# Reshaping a minibinder against a hydrogenase maturation protease

The starting design is a three-helix minibinder of 63 residues. It rests its first two helices on a largely helical surface of the target, a hydrogenase maturation protease from an Acidobacteriota bacterium.

Starting design: DDEKKEYKERAFYDFYETFMRLKSKGVSIDKLRRIERRLEKLAEEDDDYKEALELFREIIRKR

Target: MSISPAVPDAGAGPPIVGLGTRHSGDDEIGLALVSALSRSPGFHPRCVLLESADAATVATMLLEWDRAVVLVDAADMRLAPGESRCFSDHEASVLIRTSSVSTHGLGLAEGLGIARALGFDHPVRIFGVQPFDLSPGRGLSRVMEDRFPLLLEALRRECAPDPLFQEPE

Predicted structure:
């Protein structure tokens, strides 16, 4: 499949980007959630999946799109597995800790750092999900599967058109 | 020392790939100039960014 249009439609709200790696346990959770969210009415145009994104991919996307985004990814936030948190990149000490877990989740933190260094100045919100099992060669853990409906509803709520933020275009 | 060197090499590679992809995507000239000016400011305070600036100019300004 070709690359989707360079810049998603800003009139629908910020793009919602699912990040993750297939067959890497709960590192698939961002891809799975955003894929499921894209099936909800009104969300499809905003949803983008970035499989196995490295730092350069994330940085290039942010610099090219040059607008606010929502990123959805597994993140080591020192929470109970399956819990989620939505935070701004100013709250992003979690990203630094995710980078220190050397094998998973590195593209987001490093890519955002590069983009900011190069002048990206738009808000980023991060919907992080605490993983349980990141073992390669597996799909989502039982913990993530059990939590999935709650996680999807939480994500939908964070990304829904806010009554206070209902400005067309 | 060795840990700092490895991190620095990884960061440089990420900048190289980012610049290559920005060129490939055809990002607007105005945006590329803003990035260059940002790199120029960073390079005034950090020699590591001097190399990144030179790399940016090599990749982006050459067709």
């Amino acid at each position: 499949m070709s690359i989707s249009p360079a810049v998603p439609d800003a009139g629908a709200g910020p793009p919602i980007v699912g990040l993750g790696t297939r067959h890497s346990g709960d590192d698939e959770i961002g891809l799975a959630l955003v894929s499921a969210l894209s099936r909800s009415p009104g969300f499809h145009p905003r949803c983008v999946l970035l499989e196995s994104a490295d730092a350069a991919t994330v940085a290039t996307m942010l610099l090219e799109w040059d607008r606010a985004v929502v990123l959805v990814d597994a993140a080591d936030m020192r929470l109970a597995p399956g819990e989620s948190r939505c935070f701004s990149d100013h709250e992003a000490s979690v990203l630094i800790r995710t980078s220190s877990v050397s094998t998973h989740g590195l593209g987001l933190a490093e890519g955002l750092g590069i983009a900011r260094a190069l002048g990206f100045d738009h808000p980023v919100r991060i919907f992080g999900v605490q993983p349980f099992d990141l073992s390669p060669g597996r799909g989502l853990s039982r913990v993530m599967e059990d939590r999935f409906p709650l996680l999807l509803e939480a994500l939908r709520r964070e990304c829904a058109p806010d009554p206070l933020f209902q400005e067309p275009e | 020392d060795d840990e700092k060197k490895e991190y620095k090499e990884r960061a440089f590679y990420d900048f190289y790939e980012t610049f290559m992809r920005l060129k490939s995507k055809g990002v607007s000239i105005d945006k590329l100039r803003r990035i260059e000016r940002r790199l120029e400011k960073l390079a005034e305070e950090d020699d590591d960014y001097k190399e990144a600036l030179e790399l940016f100019r090599e990749i982006i300004r050459k067709r």

Binder helix 1 runs past target A55, T60 and I114. Helix 2 gathers nonpolar side chains around target A117 and L118, while binder K25, K31 and R34 pair with the target's acidic E64 and D66. However plausible, all structures and outcomes here are computed, not measured.

Each round makes substitutions in the incumbent, the best binder so far.

## Round 1

Loop residue V27 grazes target E64, while K31 hydrogen-bonds to the target backbone at L63 and E64 and pairs with D66. Does V27I+K31R reduce affinity?

Yes, predicted affinity falls sharply, and no reliable binding arrangement emerges. Both substitutions preserve chemistry but add bulk, which this edge may not accommodate.

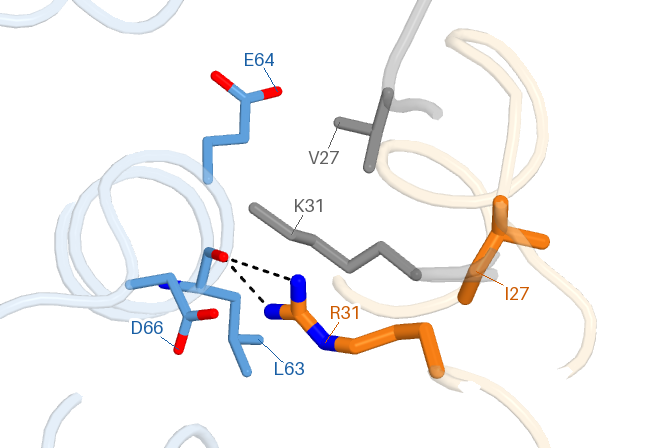
K31R and V27I beside target L63, E64 and D66, with old side chains gray, new ones orange and target residues blue. Each close-up shows one of several predicted models, with close polar atoms joined by dashes; a bond that most other predictions lack is treated as absent in the text.

## Round 2

In helix 1, D14 lies against target A55 and I114, while R21 pairs with target D54 and hydrogen-bonds to T57. Is D14L+R21Q a better, worse or equivalent binder?

Better, by prediction, and it becomes the incumbent. L14 keeps the aspartate's partners and adds target E110, which also gains a salt bridge from binder R10. Q21 gives up target D54 but retains the T57 bond. Leucine plausibly avoids the cost of burying a charge against nonpolar residues, though either substitution could be responsible.

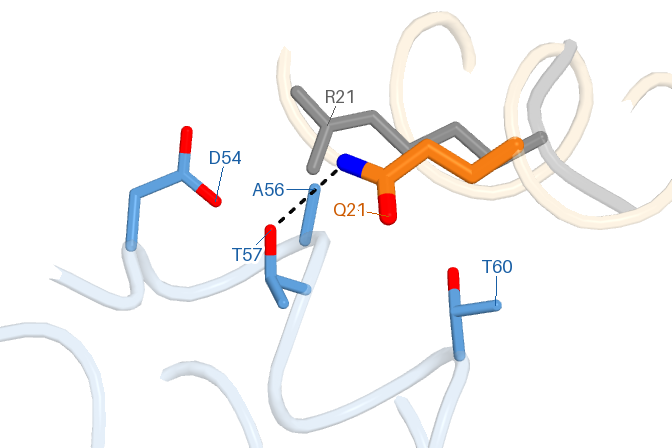
R21Q beside target D54, A56, T57 and T60.

## Round 3

Binder F15 rests on target I114 and L118, whereas E6, A11 and I29 make no lasting contact. How does E6L+A11L+F15H+I29E fare against the incumbent?

It is predicted to fare better, and all four substitutions carry forward. L11 and H15 only skim target I114, L6 and E29 stay off the interface, and binder T18 and F19 lose packing. The contacts do not explain the gain.

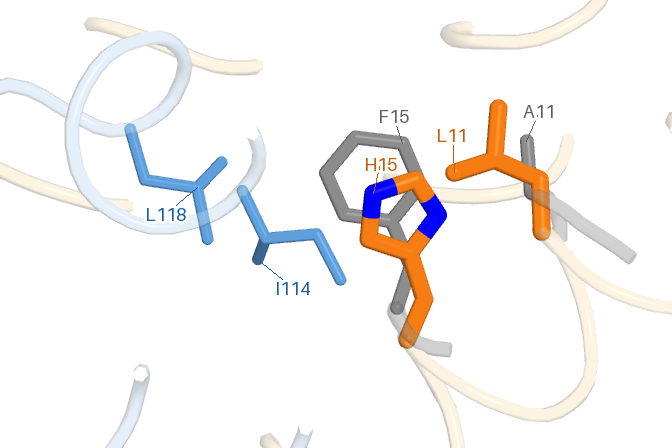
F15H and A11L beside target I114 and L118.

## Round 4

R10 pairs with target E110, T18 lightly brushes the target, L22 meets target T60 and L63, and I35 spans target L63 and L118. Does R10Y+T18Y+L22Y+I35W weaken binding?

Yes, computed affinity drops steeply, with no dependable placement. So many large aromatic rings probably overfill the interface.

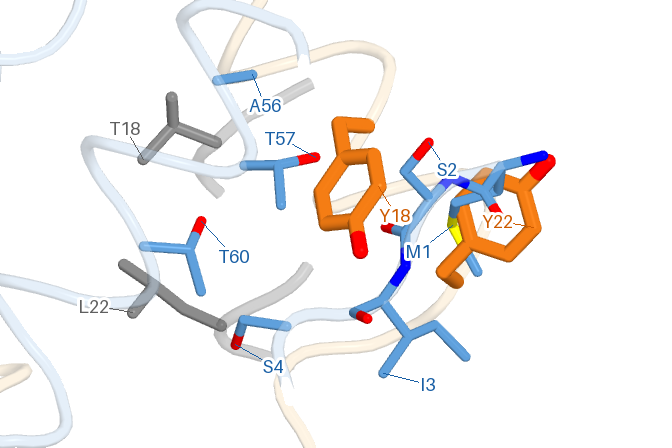
T18Y and L22Y, overlaid on the earlier pose, near target I3, A56, T57 and T60.

## Round 5

L22 sits against target T60 and L63, and R34 in helix 2 forms a salt bridge with target D66. Evaluate L22M+R34K: better, worse or equivalent?

Far worse, as modelled. M22 additionally reaches target E64, but K34 loses D66, and helix 1 loses its polar links to target E110 and T57. Lysine keeps the charge but may lack arginine's reach, and methionine may disturb the helix's seating.

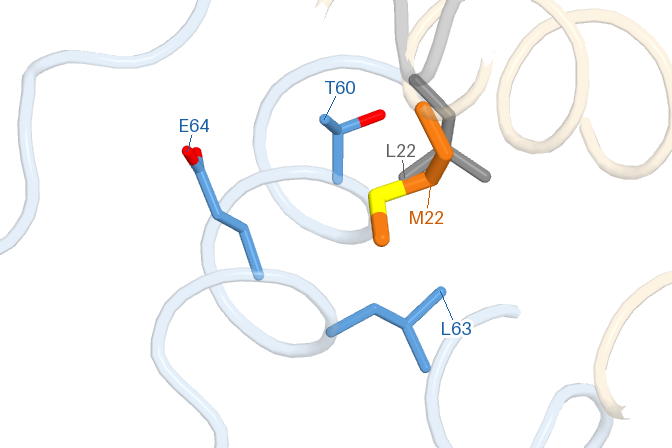
L22M beside target T60, L63 and E64.

## Round 6

In helix 1, R10 pairs with target E110 and E17 grazes target A56. How does R10N+E17D compare with the incumbent?

About equally in the prediction, so the incumbent stays. N10 hydrogen-bonds to the backbone of target H104 and touches L106, while D17 sits near the like-charged target D54. The new contacts may offset the lost salt bridge and any repulsion.

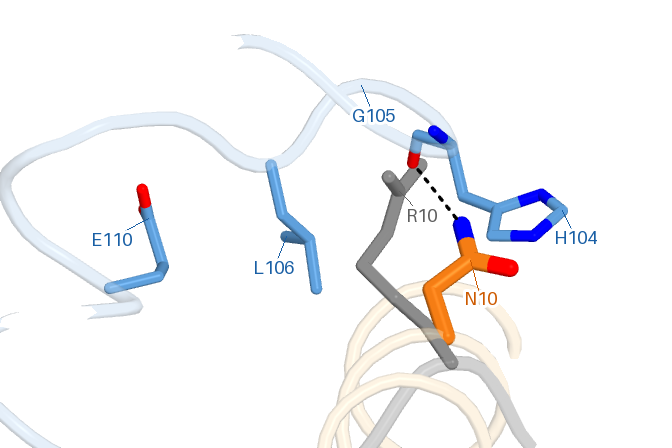
R10N beside target H104, G105, L106 and E110.

## Round 7

R10 and R34 pair with target E110 and D66, L14 covers target A55, E110 and I114, and Q21 bonds to target T57. Does R10L+L14I+Q21Y+R34E lower affinity?

Yes, expected affinity is much lower. L10 and I14 reach target L106 and Y21 bonds to target E64, but both salt bridges and the T57 bond disappear. Target D66 may also repel the new glutamate.

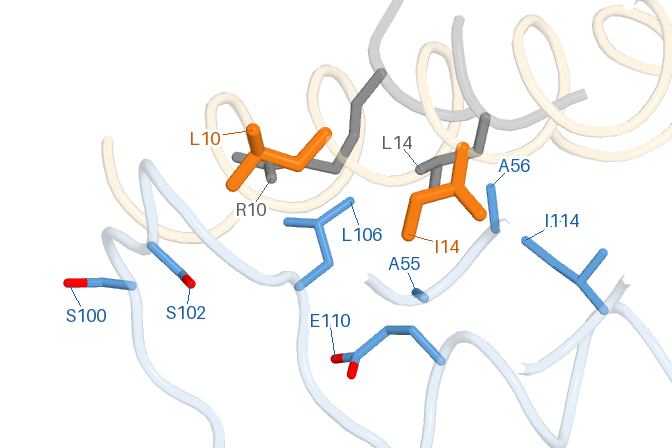
L14I and R10L beside target A55, L106, E110 and I114.

## Round 8

R38 in helix 2 hydrogen-bonds to the backbone of target A117 and leans on L118, while Y49 in helix 3 skims A117. Is R38I+Y49L better, worse or equivalent?

Much worse, by prediction. The binder settles differently, with I38 only brushing the target and L49 out of contact. Isoleucine's side chain cannot donate a hydrogen bond, which may cost helix 2 an anchor.

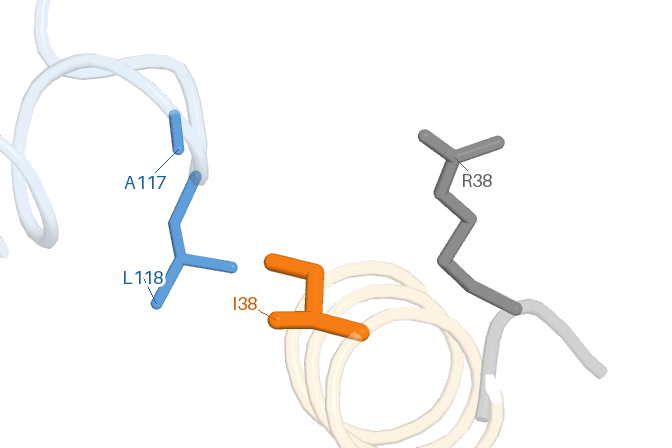
R38I beside target A117 and L118, with the old binder overlaid on the new pose.

## Round 9

K25 pairs with target E64, touches I3 and bonds to the S4 backbone. R10 holds target E110, R38 holds target A117, and E58 has no partner. How does R10H+K25A+R38A+E58R fare?

It is computed to fare far worse. A38 still meets target L118, A25 makes only glancing contact, and H10 and R58 make none that lasts. Removing several polar links together is the likely cost.

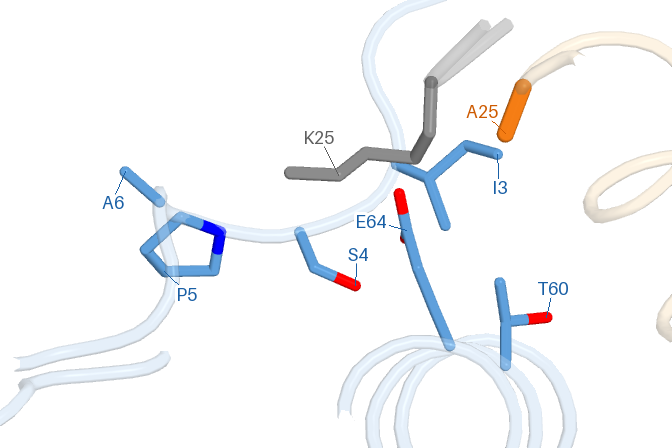
K25A beside target I3, S4 and E64.

## Round 10

K25 links target S4 and E64, and I35 spans target L63 and L118. Does K25R+I35V reduce affinity?

Yes, modelled affinity falls greatly. R25 keeps the salt bridge but not the S4 hydrogen bond, and the shorter V35 loses L63. Binder L14 and Q21 also shed contacts, suggesting that even conservative substitutions can unseat helix 1.

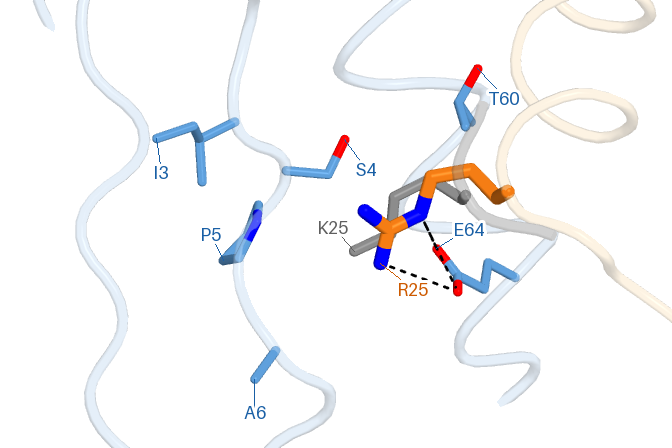
K25R beside target I3, S4 and E64.

## Round 11

R10 and L14 share target E110, F19 grazes target L118, and I35 contacts target L63 and L118. Evaluate R10Q+L14Y+F19I+I35V: better, worse or equivalent?

A far worse predicted binder. Q10 and Y14 turn to target L106, with Y14 leaving E110 and I114. I19 changes little, and V35 again loses L63. Tyrosine may fit poorly where leucine sits.

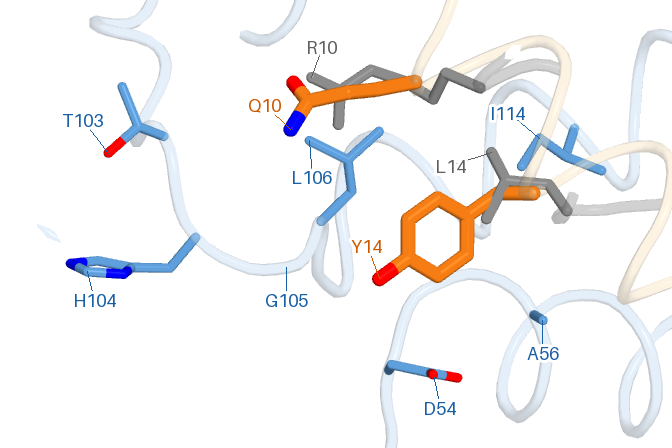
L14Y and R10Q beside target D54, A56, L106 and I114.

## Round 12

L22 meets target T60 and L63, R38 bonds to target A117, and K5 and S24 lack steady partners. How does K5E+L22M+S24A+R38A measure up?

Far worse, according to the prediction. M22 makes only light contact, A38 loses the backbone bond, and binder K31 loses its bond to target E64. Both helices appear to loosen their hold.

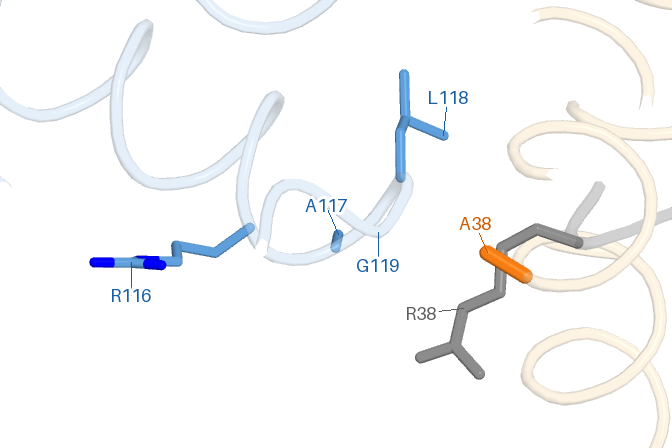
R38A beside target R116, A117, L118 and G119.

## Round 13

Binder R10, Q21, L22 and R38 engage target E110, T57, L63 and A117, respectively. Does R10K+Q21N+L22I+R38A weaken binding?

Yes, predicted affinity decreases. K10 preserves the salt bridge and the shorter N21 bonds to target T60 instead, but I22 sits loosely and A38 lacks the backbone bond. Those last two losses may explain the decline.

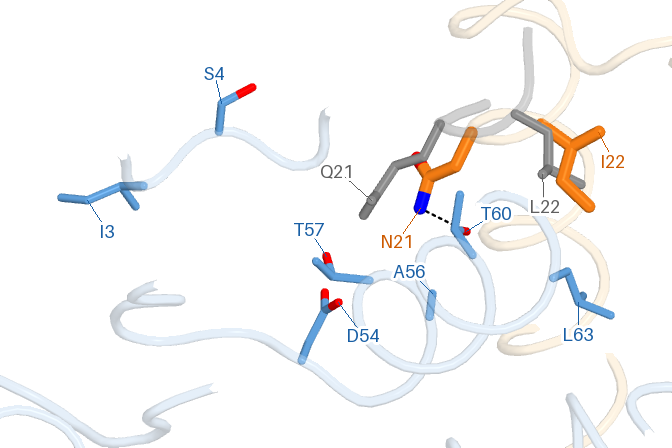
Q21N and L22I beside target T57, T60 and L63.

## Round 14

Q21 and R38 hydrogen-bond to target T57 and A117, respectively. Is Q21L+R38Y better, worse or equivalent?

Worse, as computed. L21 rests on target A56 and T60, and Y38 on target L118 and G119. This packing apparently cannot repay the lost hydrogen bonds.

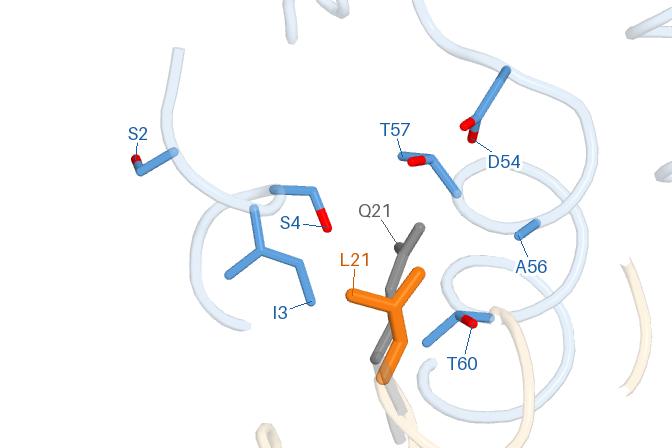
Q21L beside target A56, T57 and T60.

## Round 15

R38 engages target A117 and L118, while I60 in binder helix 3 lies off the interface. How does R38Q+I60L fare?

It is expected to fare far worse. Q38 keeps L118 but misses the backbone bond, and helix 1 loses its salt bridge to target E110 and its packing against A55. Since L60 also lies off the interface, glutamine's shorter reach is the likelier cause, though an effect on the fold is possible.

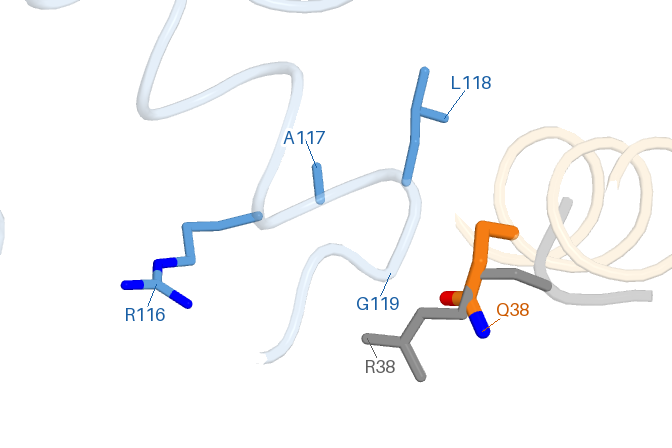
R38Q beside target R116, A117, L118 and G119.

## Round 16

Binder R10, Q21, L22 and V27 touch target E110, T57, L63 and E64, respectively. Does R10L+Q21E+L22N+V27M lower affinity?

Yes, predicted affinity drops heavily, and the binder finds no convincing position. A more negative binder probably suits this acidic surface poorly, as does polar asparagine beside target L63.

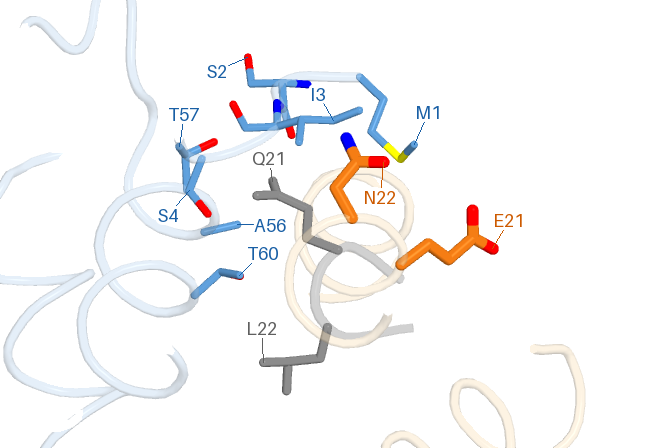
Q21E and L22N, overlaid on the earlier pose, near target A56, T57 and T60.

## Round 17

K31 and R38 bond to the target backbone at E64 and A117, L22 meets target T60 and L63, and E9 has no partner. Evaluate E9M+L22I+K31A+R38S: better, worse or equivalent?

Far worse in the model. Both backbone bonds vanish, I22 only skims its partners, and M9 adds no contact. Alanine and serine are presumably too short to bridge those gaps.

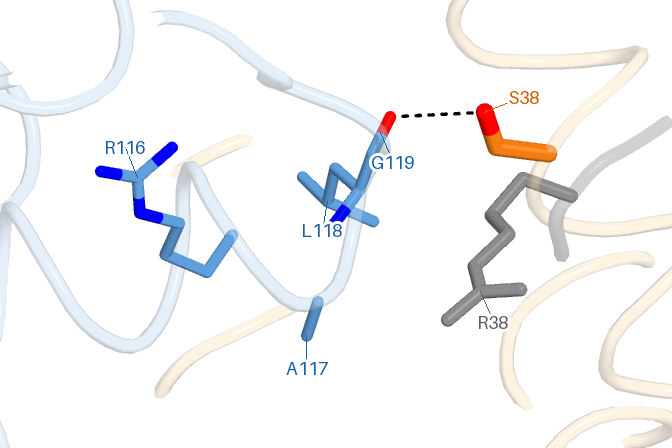
R38S beside target R116, A117, L118 and G119.

## Round 18

L11 grazes target I114, L14 rests against it, Q21 bonds to target T57, and I35 spans target L63 and L118. How does L11I+L14F+Q21R+I35L compare?

It is predicted to fare much worse. I11 gains target E110, but F14 loses that contact, R21 loses T57 and L35 loses L63. Binder R10's salt bridge also breaks. Shape seems to matter even when nonpolar positions stay nonpolar.

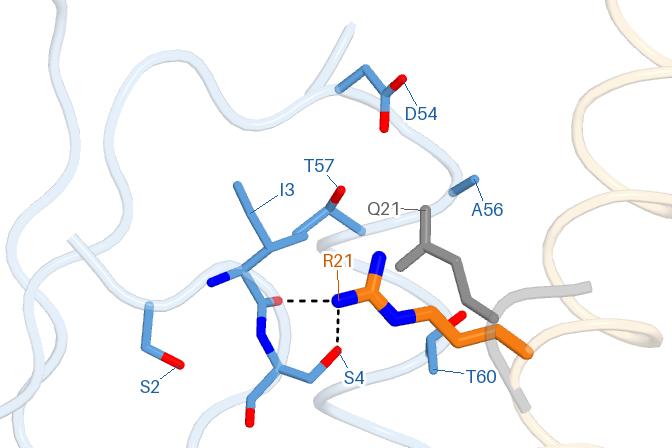
Q21R beside target D54, A56, T57 and T60.

## Round 19

L14 covers target A55, E110 and I114, and R38 bonds to target A117. Does L14K+R38D reduce affinity?

Yes, computed affinity is far lower, with no trustworthy complex. Lysine probably buries a charge at a largely nonpolar site, and aspartate cannot donate to a backbone carbonyl.

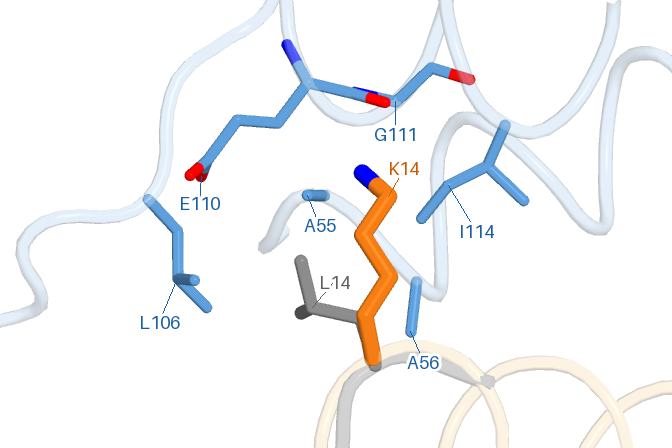
L14K, overlaid on the earlier pose, near target A55, E110 and I114.

## What this target wants

The best design is the incumbent from round 3, carrying E6L+A11L+D14L+F15H+R21Q+I29E. It is predicted to bind far better than the start, with a confidently modelled interface.

Final design: DDEKKLYKERLFYLHYETFMQLKSKGVSEDKLRRIERRLEKLAEEDDDYKEALELFREIIRKR

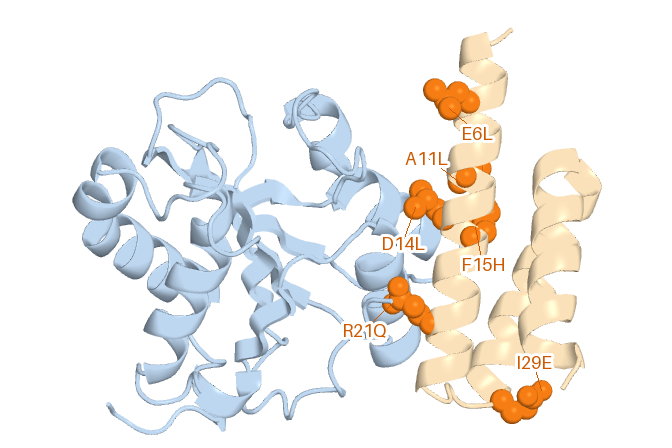
The final complex, with the target pale blue, the binder pale orange and side chains that differ from the start as orange spheres.

Because substitutions always come in groups, preferences at single positions are inferences. For packing, the predictions favor medium-sized aliphatic side chains: binder L14 against target A55 and I114, L22 against target T60 and L63, and I35 across target L63 and L118. Binder L39 and L42, never varied, complete the patch at target L118 and A117.

Around that patch, they favor polar side chains of suitable reach: Q21 for target T57, K25 for target S4 and E64, K31 and R34 for the target's E64 and D66 edge, and R38 for the backbone of target A117. Compact V27 fits beside target E64. Binder position 10 allows some choice, since a variant with asparagine reaching target H104 roughly matches arginine paired with E110.

The predictions disfavor aromatic crowding, charge at binder position 14, and acidic residues facing the target's acids or backbone carbonyls. Every variant that replaces binder L22, I35 or R38 is predicted to bind less well, even when the replacement looks conservative.